Notes on an antibody Fv against a Flavobacteriales protein-tyrosine-phosphatase

Target, a protein-tyrosine-phosphatase from Flavobacteriales (unprefixed residues): MTTKVLMVCLGNICRSPIAEGIMCKLTNDQDFIIDSAGTANYHIGTAPDYRSIAIAALHDIDISGQKARQLTPADIDAFDHILVMDEENLSNAIAMCASEKHRDKISLITAASEVDTPYIPDPYYGEDDGFARVYELLHDCCKSWLKKYTK

Starting Fv (heavy chain H:, light chain L:, each numbered sequentially): VH: EVQLVESGGGLVQPGGSLRLSCVASGFTSNVLLMNWVRQAPGKGLEWLSYIFNDEISTYYADSVKGRFTISRDNAKNSMYLQMNSLRAEDTAVYYCVRTLLLKVGNQTSVAMDSWGQGTLVTVSS VL: DIVMTQSPLSLPVTPGEPASISCRSSQSEPGLEKKRVDWYLQKPGQSPQLLIYLTSNRYSGVPDRFSGSGSGTDFTLKISRVEAEDVGVYYCMQRGPGFTFGQGTRLEIK

Here is the predicted structure of the unmutated complex.
């Protein structure tokens, strides 16, 4: 039985590509299908942000082959778990749901983690340590999610 | 070919400040990180900091965090290291280093592929 | 904190003979990918230069007598036939949120 997990942020170029890469590595692509998408259509068809590619590569994770895409209602049907990065992502994903069963699939990636932050900040506009911090938060969140899921 | 030339090293007293510069030539659009690495006399290499091509995103080694500030001006092909509260253990040759994206088959990675000649900083009373 | 430990620290070699340098990472986080190591040579009076990246890939212009291997936490640089110009200090380096160098191995002609 294969579990389908979708990582969702705004543009699908900074946060969710890193989260997808981490999850693929942690699961070794066994028993899971991991993908990512964005709530907006700003960057459809483009590779991840070069800064995300660089920070992932520093951790021996290659995300450079990913292409940005927009989240669709069909995704909510197809995936078992939809993990969003922040409250705006959550609101937008919920707005696409047709039922309470759909809404039950959607959660903040931080919800399973013991990290002391309610969301994964958007590093796009460049803040000190932004991409390195986002990687570390996502790694902790993905690890915690997998631990809770496999119990 | 990429060339990196450091300048601004010299003698400074403990507690003092110094600003290092690095001028680069041969930059390409795929240069993502610029770094400072130092080497104390007779010792090994220590990475200090990098900055992305957005001129804002940075990361620092714990040994220099809060005392050193990396900056980058892409219009001038230049990178800088502002060093404050200098200590004797900061005495070293400081290198400017480029990190480039590299392709290995279908895999993308990074490497510190180009190093400057270094500039000597001596912290002594 | 990652520590990279090189062995030996000093390596006298007769020209034409092979040399081998080991590098071990203290990285202990389970479940994340295997770490990769880069190798650098600093010849006397020169800046460091990249030799090997991603454990085994020779950088442009590096002679084929240099090879890298390893997995997990243990990595090796080999020189199949040492030449006089190979004298210098060899550093391994592991990536993380920043970069961590080993303490260096001084290769000398005896």
């Amino acid at each position: 039985m294969t579990t389908k997990v979708l990582m969702v942020c705004l543009g699908n170029i900074c946060r969710s590509p890193i989260a997808e890469g981490i999850m693929c590595k942690l699961t070794n692509d066994q028993d899971f299908i991991i993908d990512s998408a964005g709530t907006a259509n700003y960057h459809i068809g483009t590779a991840p942000d070069y800064r995300s590619i660089a920070i992932a590569a520093l951790h021996d994770i290659d995300i450079s082959g990913q292409k940005a895409r927009q989240l669709t209602p069909a995704d909510i049907d197809a995936f078992d778990h939809i993990l969003v990065m922040d409250e705006e992502n959550l609101s937008n994903a919920i707005a696409m749901c047709a039922s309470e069963k759909h809404r039950d699939k959607i959660s903040l990636i931080t919800a399973a983690s013991e990290v002391d932050t309610p969301y994964i900040p958007d590093p796009y506009y460049g803040e000190d340590d932004g991409f390195a911090r986002v990687y570390e938060l996502l790694h902790d969140c993905c690890k915690s999610w997998l631990k809770k899921y496999t119990k | 070919e990429v060339q990196l030339v450091e300048s601004g090293g010299g003698l400074v007293q403990p507690g003092g400040s110094l600003r290092l510069s690095c001028v680069a030539s041969g930059f390409t659009s795929n240069v993502l990180l610029m770094n400072w690495v130092r080497q104390a006399p007779g010792k090994g290499l220590e990475w200090l900091s990098y900055i992305f091509n957005d001129e804002i995103s940075t990361y620092y080694a714990d040994s220099v965090k809060g005392r050193f500030t990396i900056s980058r001006d892409n219009a001038k092909n230049s990178m800088y290291l502002q060093m404050n509260s200098l200590r004797a253990e900061d005495t070293a040759v400081y290198y400017c280093v480029r990190t480039l994206l590299l392709k290995v088959g279908n895999q993308t990675s990074v490497a510190m592929d180009s190093w400057g000649q270094g500039t000597l900083v001596t912290v002594s009373s | 904190d990652i520590v990279m430990t090189q062995s030996p620290l000093s390596l006298p070699v007769t020209p034409g003979e092979p040399a081998s340098i080991s590098c071990r990472s203290s990285q202990s986080e389970p479940g994340l990918e295997k770490k990769r190591v880069d190798w650098y040579l600093q010849k006397p009076g020169q800046s460091p230069q990249l030799l090997i990246y991603l454990t085994s890939n020779r950088y442009s212009g590096v002679p084929d007598r240099f090879s890298g291997s390893g997995s997990g936490t243990d990595f090796t640089l080999k020189i199949s036939r040492v030449e006089a110009e190979d004298v210098g200090v060899y550093y391994c380096m592991q990536r993380g949120p920043g970069f961590t160098f080993g303490q260096g191995t001084r290769l000398e002609i005896k």

All structures and changes in binding described here were computed, and none was measured.

Variant 1. Against the starting design, its parent, the L:L32K variant won on predicted affinity. The leucine in CDR-L1 had only grazed the target's L26 and H139, and the lysine made no lasting contact at all. Elsewhere, H:N53 came to rest against the target's Y50. Lysine may suit a mostly exposed position better than leucine, but the contacts at the edited site did not explain the gain. The edit was carried forward.

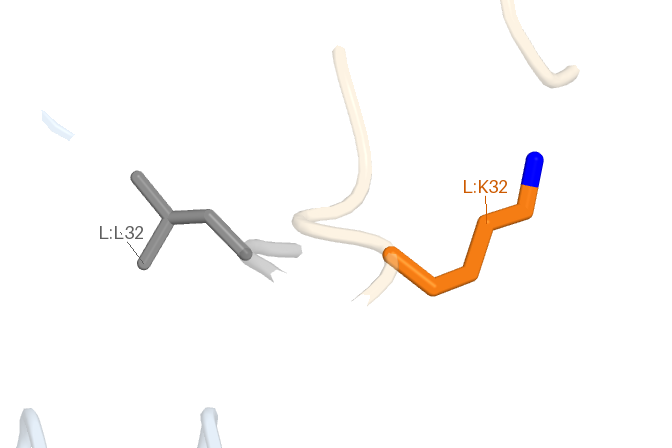
L:L32K, with the old binder laid onto the new pose and the old side chain in gray, the new in orange; target residues, blue in these close-ups, are too distant to be drawn here. The close-ups each come from a single predicted structure, whose polar contacts are dashed; some don't hold up in repeat predictions, and the text doesn't count them.

Variant 2. The modelled interaction made by the H:D54A variant lost a great deal of strength against the parent. This CDR-H2 aspartate had lain against R51 and formed a salt bridge with it, while its backbone hydrogen-bonded to the target's Y50. With alanine, the binder could not be placed reliably on the target. Removal of the negative charge facing R51 was the likely cause, and the aspartate stayed.

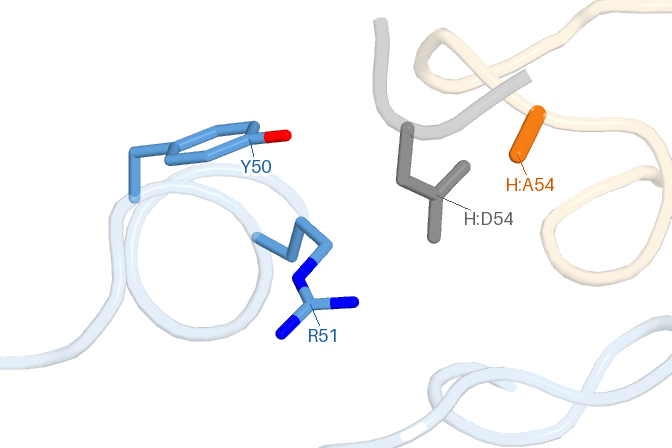
H:D54A beside the target's Y50 and R51, with the variant laid onto the parent's pose.

Variant 3. Once L:F99L was introduced, the Fv became a weaker binder in the prediction. The CDR-L3 phenylalanine had pressed against L58, on a target helix, whereas leucine hardly reached it. L:P97 gained contact with H59, but H:N53 lost its contact with the target's Y50. The broad aromatic ring probably covered L58 in a way that a smaller hydrophobic side chain could not. The parent was retained.

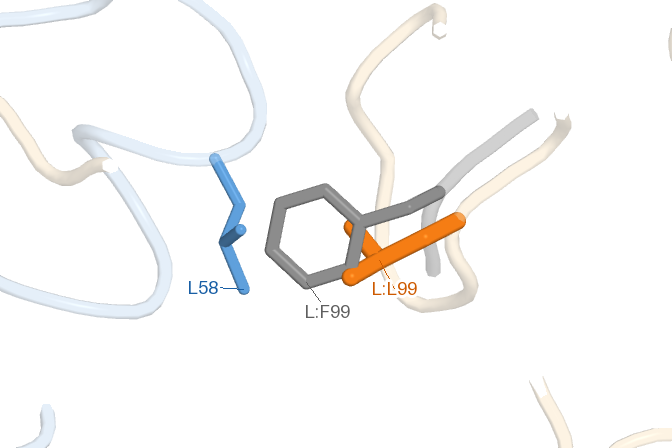
L:F99L and the target's L58.

Variant 4. Next came H:T108S, which tended to worsen predicted binding. The CDR-H3 threonine had hydrogen-bonded to S64 and, through its backbone, to D62, both in a target loop. Serine preserved that bonding, but its close contact shifted from S64 to D62. Since the polar contacts survived, the loss may have come from threonine's missing methyl group, which adds packing surface and restricts backbone motion. The edit was dropped.

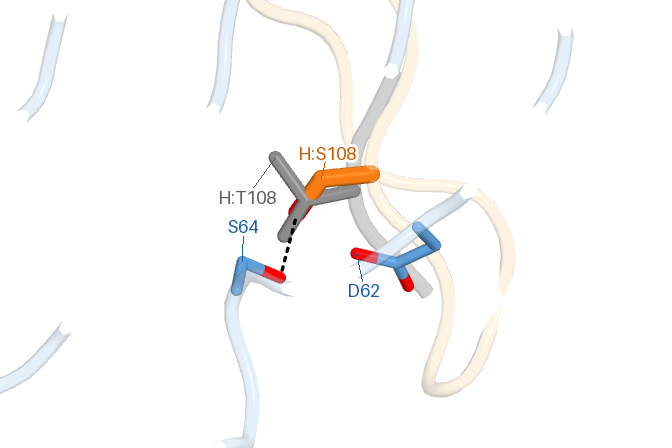
H:T108S with the target's D62 and S64.

Variant 5. With H:Y50P/L:K35N/L:L54Y included, the binder was expected to underperform the parent by a wide margin. H:Y50, in CDR-H2, had rested on L58; L:K35, in CDR-L1, had just brushed D60; and L:L54, in CDR-L2, had no persistent target contact. The variant gave no trustworthy bound structure. Proline would remove an aromatic partner for L58 and could distort the local backbone, but the edits came together, so none could be singled out. All were discarded.

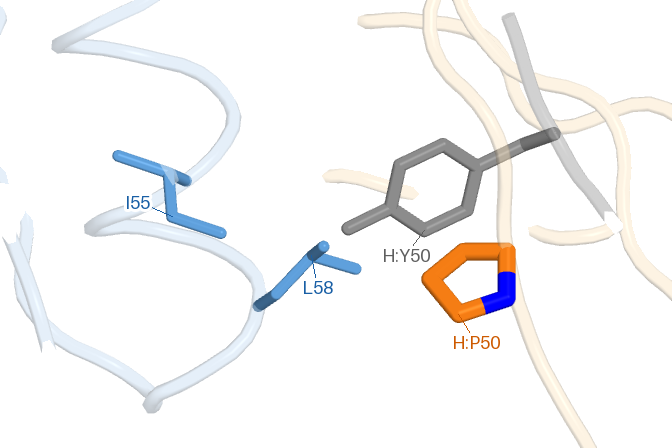
H:Y50P with the target's I55 and L58.

Variant 6. I called H:L101R a heavy loser for predicted binding to the target. The CDR-H3 leucine had made only glancing contact with I53, yet with arginine the bound arrangement became uncertain. So slight a contact did not account for so large a loss. A long, charged side chain may have fitted poorly beside the hydrophobic I53, or the leucine may have helped shape its own loop. The parent stood.

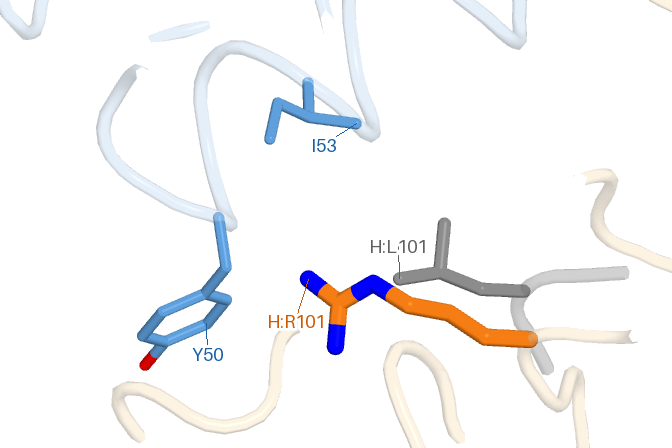
H:L101R near the target's Y50 and I53, with the variant laid onto the parent's pose.

Variant 7. Against the parent, the H:Q107L variant won on computed affinity. Glutamine at this CDR-H3 position had scarcely met D62, while leucine settled against it. Further away, H:Y59 gained a hydrogen bond to E136, and L:R36 lost contact with D60. Leucine cannot pair with an aspartate's charge, so any local benefit presumably came from a closer fit, and the distant hydrogen bond may also have contributed. This variant became the parent.

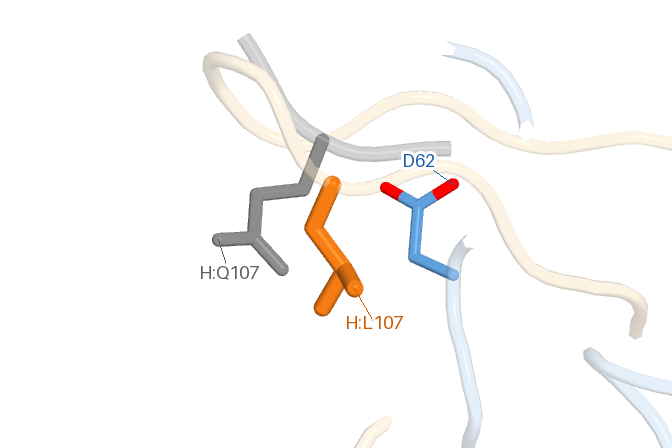
H:Q107L and the target's D62.

Variant 8. The predicted interaction made by the L:G96Y variant lost much of its strength against the parent. The glycine in CDR-L3 had formed a backbone-to-backbone hydrogen bond with L58, and with tyrosine no dependable pose emerged. Such a bond needs the main chains to approach closely. A large ring probably prevented that approach, or disfavored a loop shape that glycine allowed. Glycine was kept.

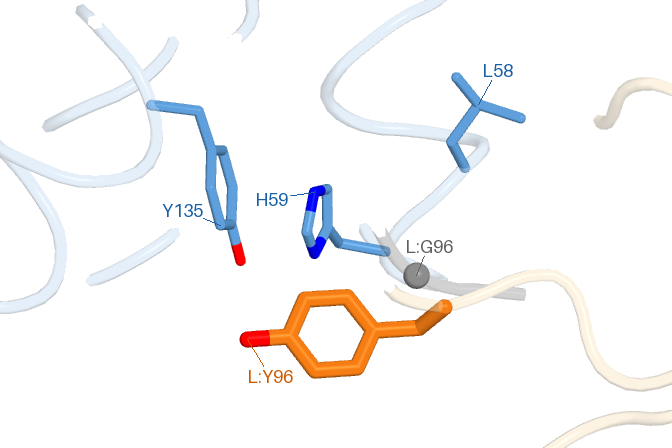
L:G96Y with the target's L58, H59 and Y135.

Variant 9. Once H:T108L was introduced, the Fv became a weaker binder by prediction. Leucine lay against D62 but gave up the threonine's hydrogen bonding to D62 and S64, and neighboring H:L107 lost its contact with D62. In the light chain, L:E33 met L26 and took over hydrogen bonding to H139 from L:E29, while L:K35 no longer sat near the like-charged K25. In this setting, leucine apparently gained too little packing to repay the lost polar contacts. The parent was unchanged.

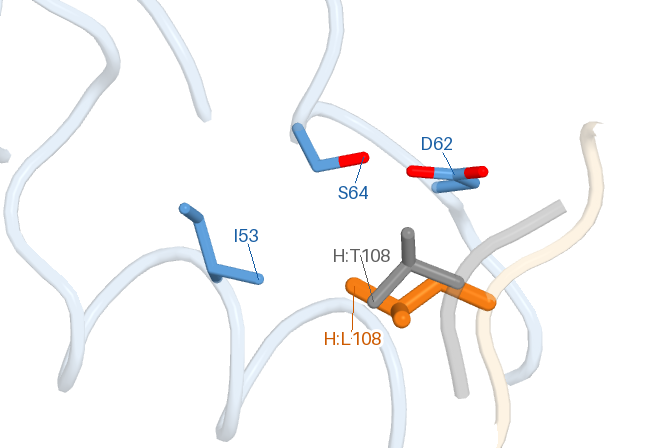
H:T108L with the target's I53, D62 and S64.

Variant 10. Next was H:T108L/L:R95K/L:P97N, which tended to improve modelled binding. This time H:L108, again leaving S64, lay against A57 as well as D62 and formed a backbone-to-backbone hydrogen bond with I61. In CDR-L3, L:R95 had rested on L58, whereas the lysine formed a salt bridge with D60. L:P97 had only skimmed L58, H59 and E136; the asparagine hydrogen-bonded to H59, E136 and the backbone of A132, and fitted against A132 and E136. Elsewhere, H:K103 gained a salt bridge with D62 and H:S109 a hydrogen bond to D60, and L:E33 replaced L:E29 at H139. H:N53 lost a hydrogen bond to the target's Y50, and H:L107 lost contact with D62. Better pairing with the acidic D60 and D62 plausibly helped. Since H:T108L alone had lost, the light-chain edits evidently offset it or changed its setting, though their separate shares were unknown. All three were carried forward.

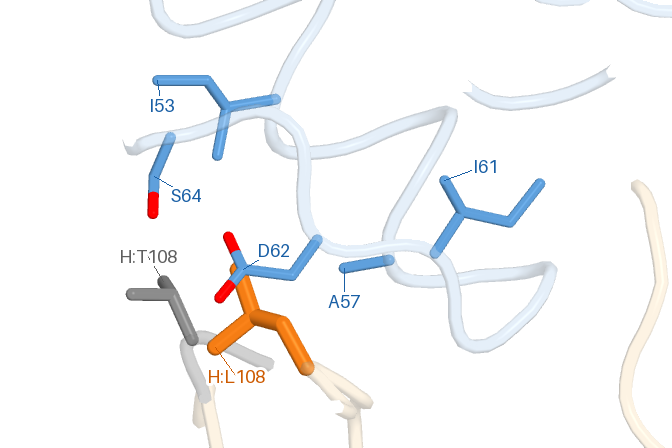
H:T108L, as modelled alongside L:R95K/L:P97N, with the target's I53, A57, I61, D62 and S64.

Variant 11. With H:N106S included, the binder was predicted to track the parent closely. Asparagine and serine at this CDR-H3 position each made only marginal contact with D62. Exchanging small polar side chains at the rim of the interface seemed to matter little, and the edit was not kept.

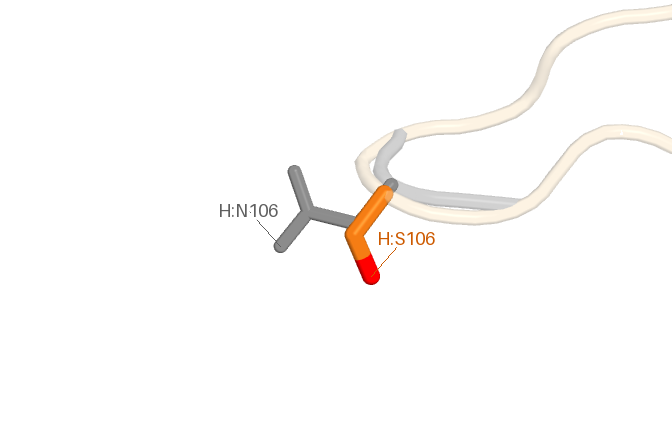
H:N106S, with no target residue near enough to be drawn.

Variant 12. I called H:D54E neutral for predicted binding. Like aspartate, glutamate lay against R51 and formed a salt bridge with it. H:K65 also gained a salt bridge with D129, without any evident net benefit. Set beside the alanine result, this suggested that the carboxylate mattered more than the exact length of the side chain. The parent kept its aspartate.

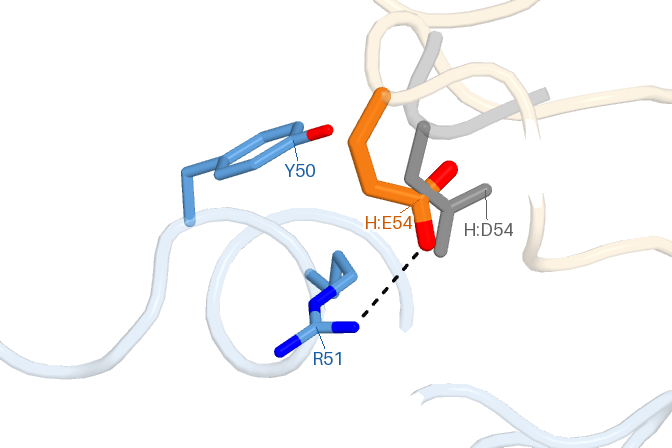
H:D54E with the target's Y50 and R51.

Variant 13. Against the parent, the L:N97Y variant tied on predicted affinity. Tyrosine gave up the asparagine's hydrogen bonds to H59, E136 and A132, and instead laid its bulk against H59, Y135 and E136. L:E33 also lost its close packing with H139. Aromatic contact apparently made up for the lost hydrogen bonding, so this site seemed to accept either chemistry. Asparagine remained.

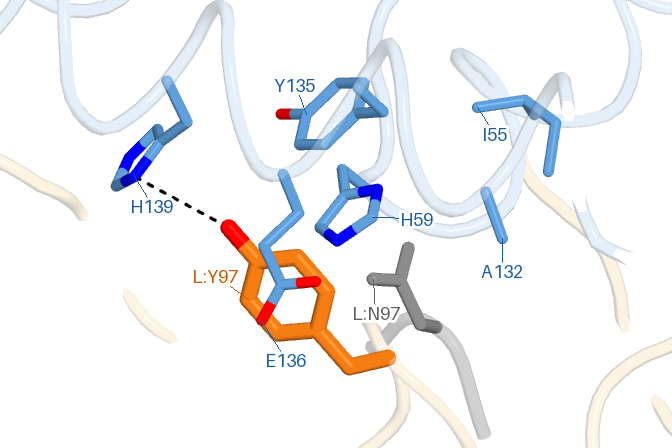
L:N97Y with the target's I55, H59, A132, Y135, E136 and H139.

Variant 14. The computed interaction made by the H:N53P variant gained strength over the parent. In the parent, this CDR-H2 asparagine made only faint contact with the target's Y50, whereas proline sat firmly against it. A proline ring packs well against an aromatic side chain, and it may also have stiffened the loop just before H:D54. The edit was carried forward.

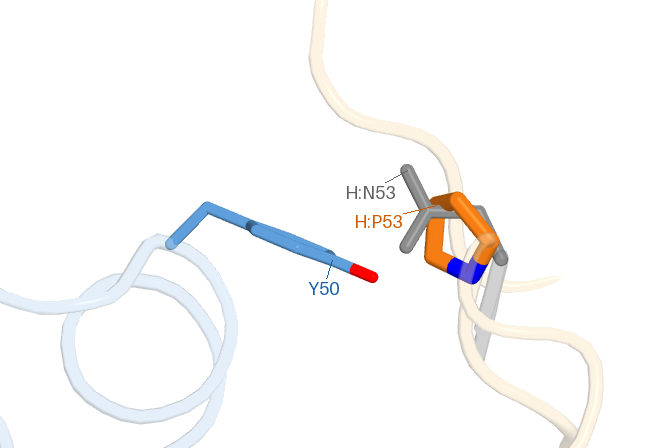
H:N53P and the target's Y50.

Variant 15. Once H:V31L was introduced, the Fv was predicted to be neither a tighter nor a weaker binder. Valine in CDR-H1 had grazed the target's Y50, and the longer leucine made fuller contact. The contacts did not explain why this brought no gain, although H:P53 may already have supplied the useful packing on that ring. The edit was not adopted.

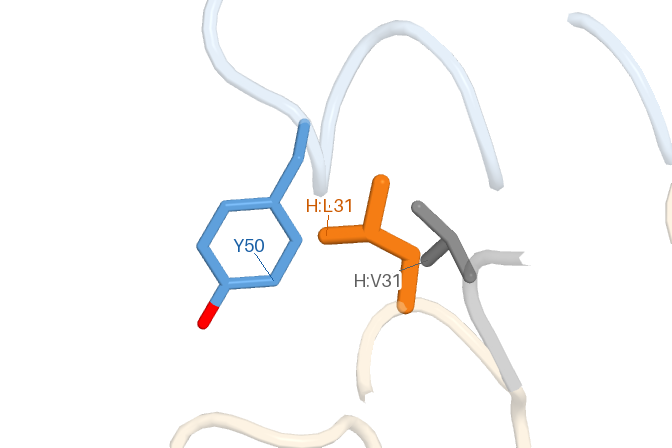
H:V31L and the target's Y50.

Variant 16. Next came H:D54S, which worsened predicted binding sharply. Serine hardly reached R51, and both the salt bridge and the backbone hydrogen bond to the target's Y50 disappeared. A new backbone-to-backbone hydrogen bond between H:T58 and D129 did not compensate. With alanine also losing heavily and glutamate tying, the simplest reading was that R51 needed a negative charge opposite it, and that a small hydroxyl was no substitute. The parent was retained.

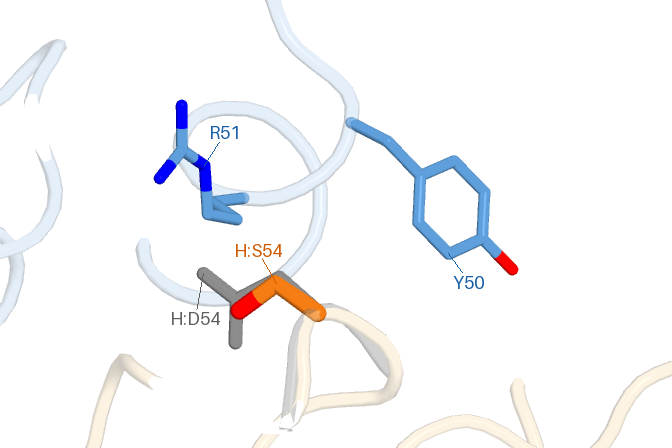
H:D54S with the target's Y50 and R51.

The best design overall was variant 14, carrying H:N53P/H:Q107L/H:T108L/L:L32K/L:R95K/L:P97N. It was predicted to bind far better than the starting design, and its interface was modelled with confidence.

Final sequence: VH: EVQLVESGGGLVQPGGSLRLSCVASGFTSNVLLMNWVRQAPGKGLEWLSYIFPDEISTYYADSVKGRFTISRDNAKNSMYLQMNSLRAEDTAVYYCVRTLLLKVGNLLSVAMDSWGQGTLVTVSS VL: DIVMTQSPLSLPVTPGEPASISCRSSQSEPGKEKKRVDWYLQKPGQSPQLLIYLTSNRYSGVPDRFSGSGSGTDFTLKISRVEAEDVGVYYCMQKGNGFTFGQGTRLEIK

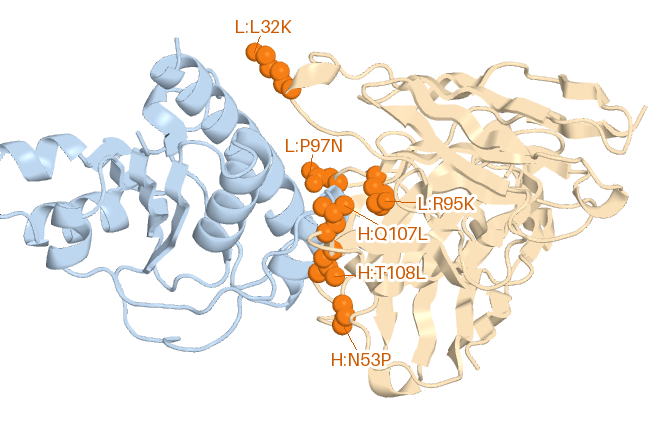
The whole final complex, with the target in pale blue, the binder in pale orange and the side chains that differ from the start as orange spheres.

The predictions favored a binder built around the target's helix from Y50 to H59 and the acidic loop after it. At the start of that helix, R51 called for a carboxylate at H:54, either aspartate or glutamate, with H:F52 packed alongside, and the target's Y50 suited proline at H:53. Further along, L58 was surrounded by the hydrophobic and aromatic H:L33, H:Y50, H:V110 and L:F99, and the last of these did better as phenylalanine than as leucine.

At the loop, the favored design offered positive and polar partners: L:K95 and H:S109 for D60, and H:K103 for D62. Leucine was preferred to glutamine at H:107, although its contact with D62 did not persist. At H:108, threonine beat serine or leucine as single edits, and leucine was favored only together with L:R95K/L:P97N. The patch around H59 and E136 accepted either a hydrogen-bonding asparagine or an aromatic tyrosine at L:97.

The predictions argued most strongly against a small neutral residue at H:54, arginine at H:101, a bulky replacement for L:G96, and the H:Y50P/L:K35N/L:L54Y combination. Conservative changes at H:31 and H:106 offered no expected advantage.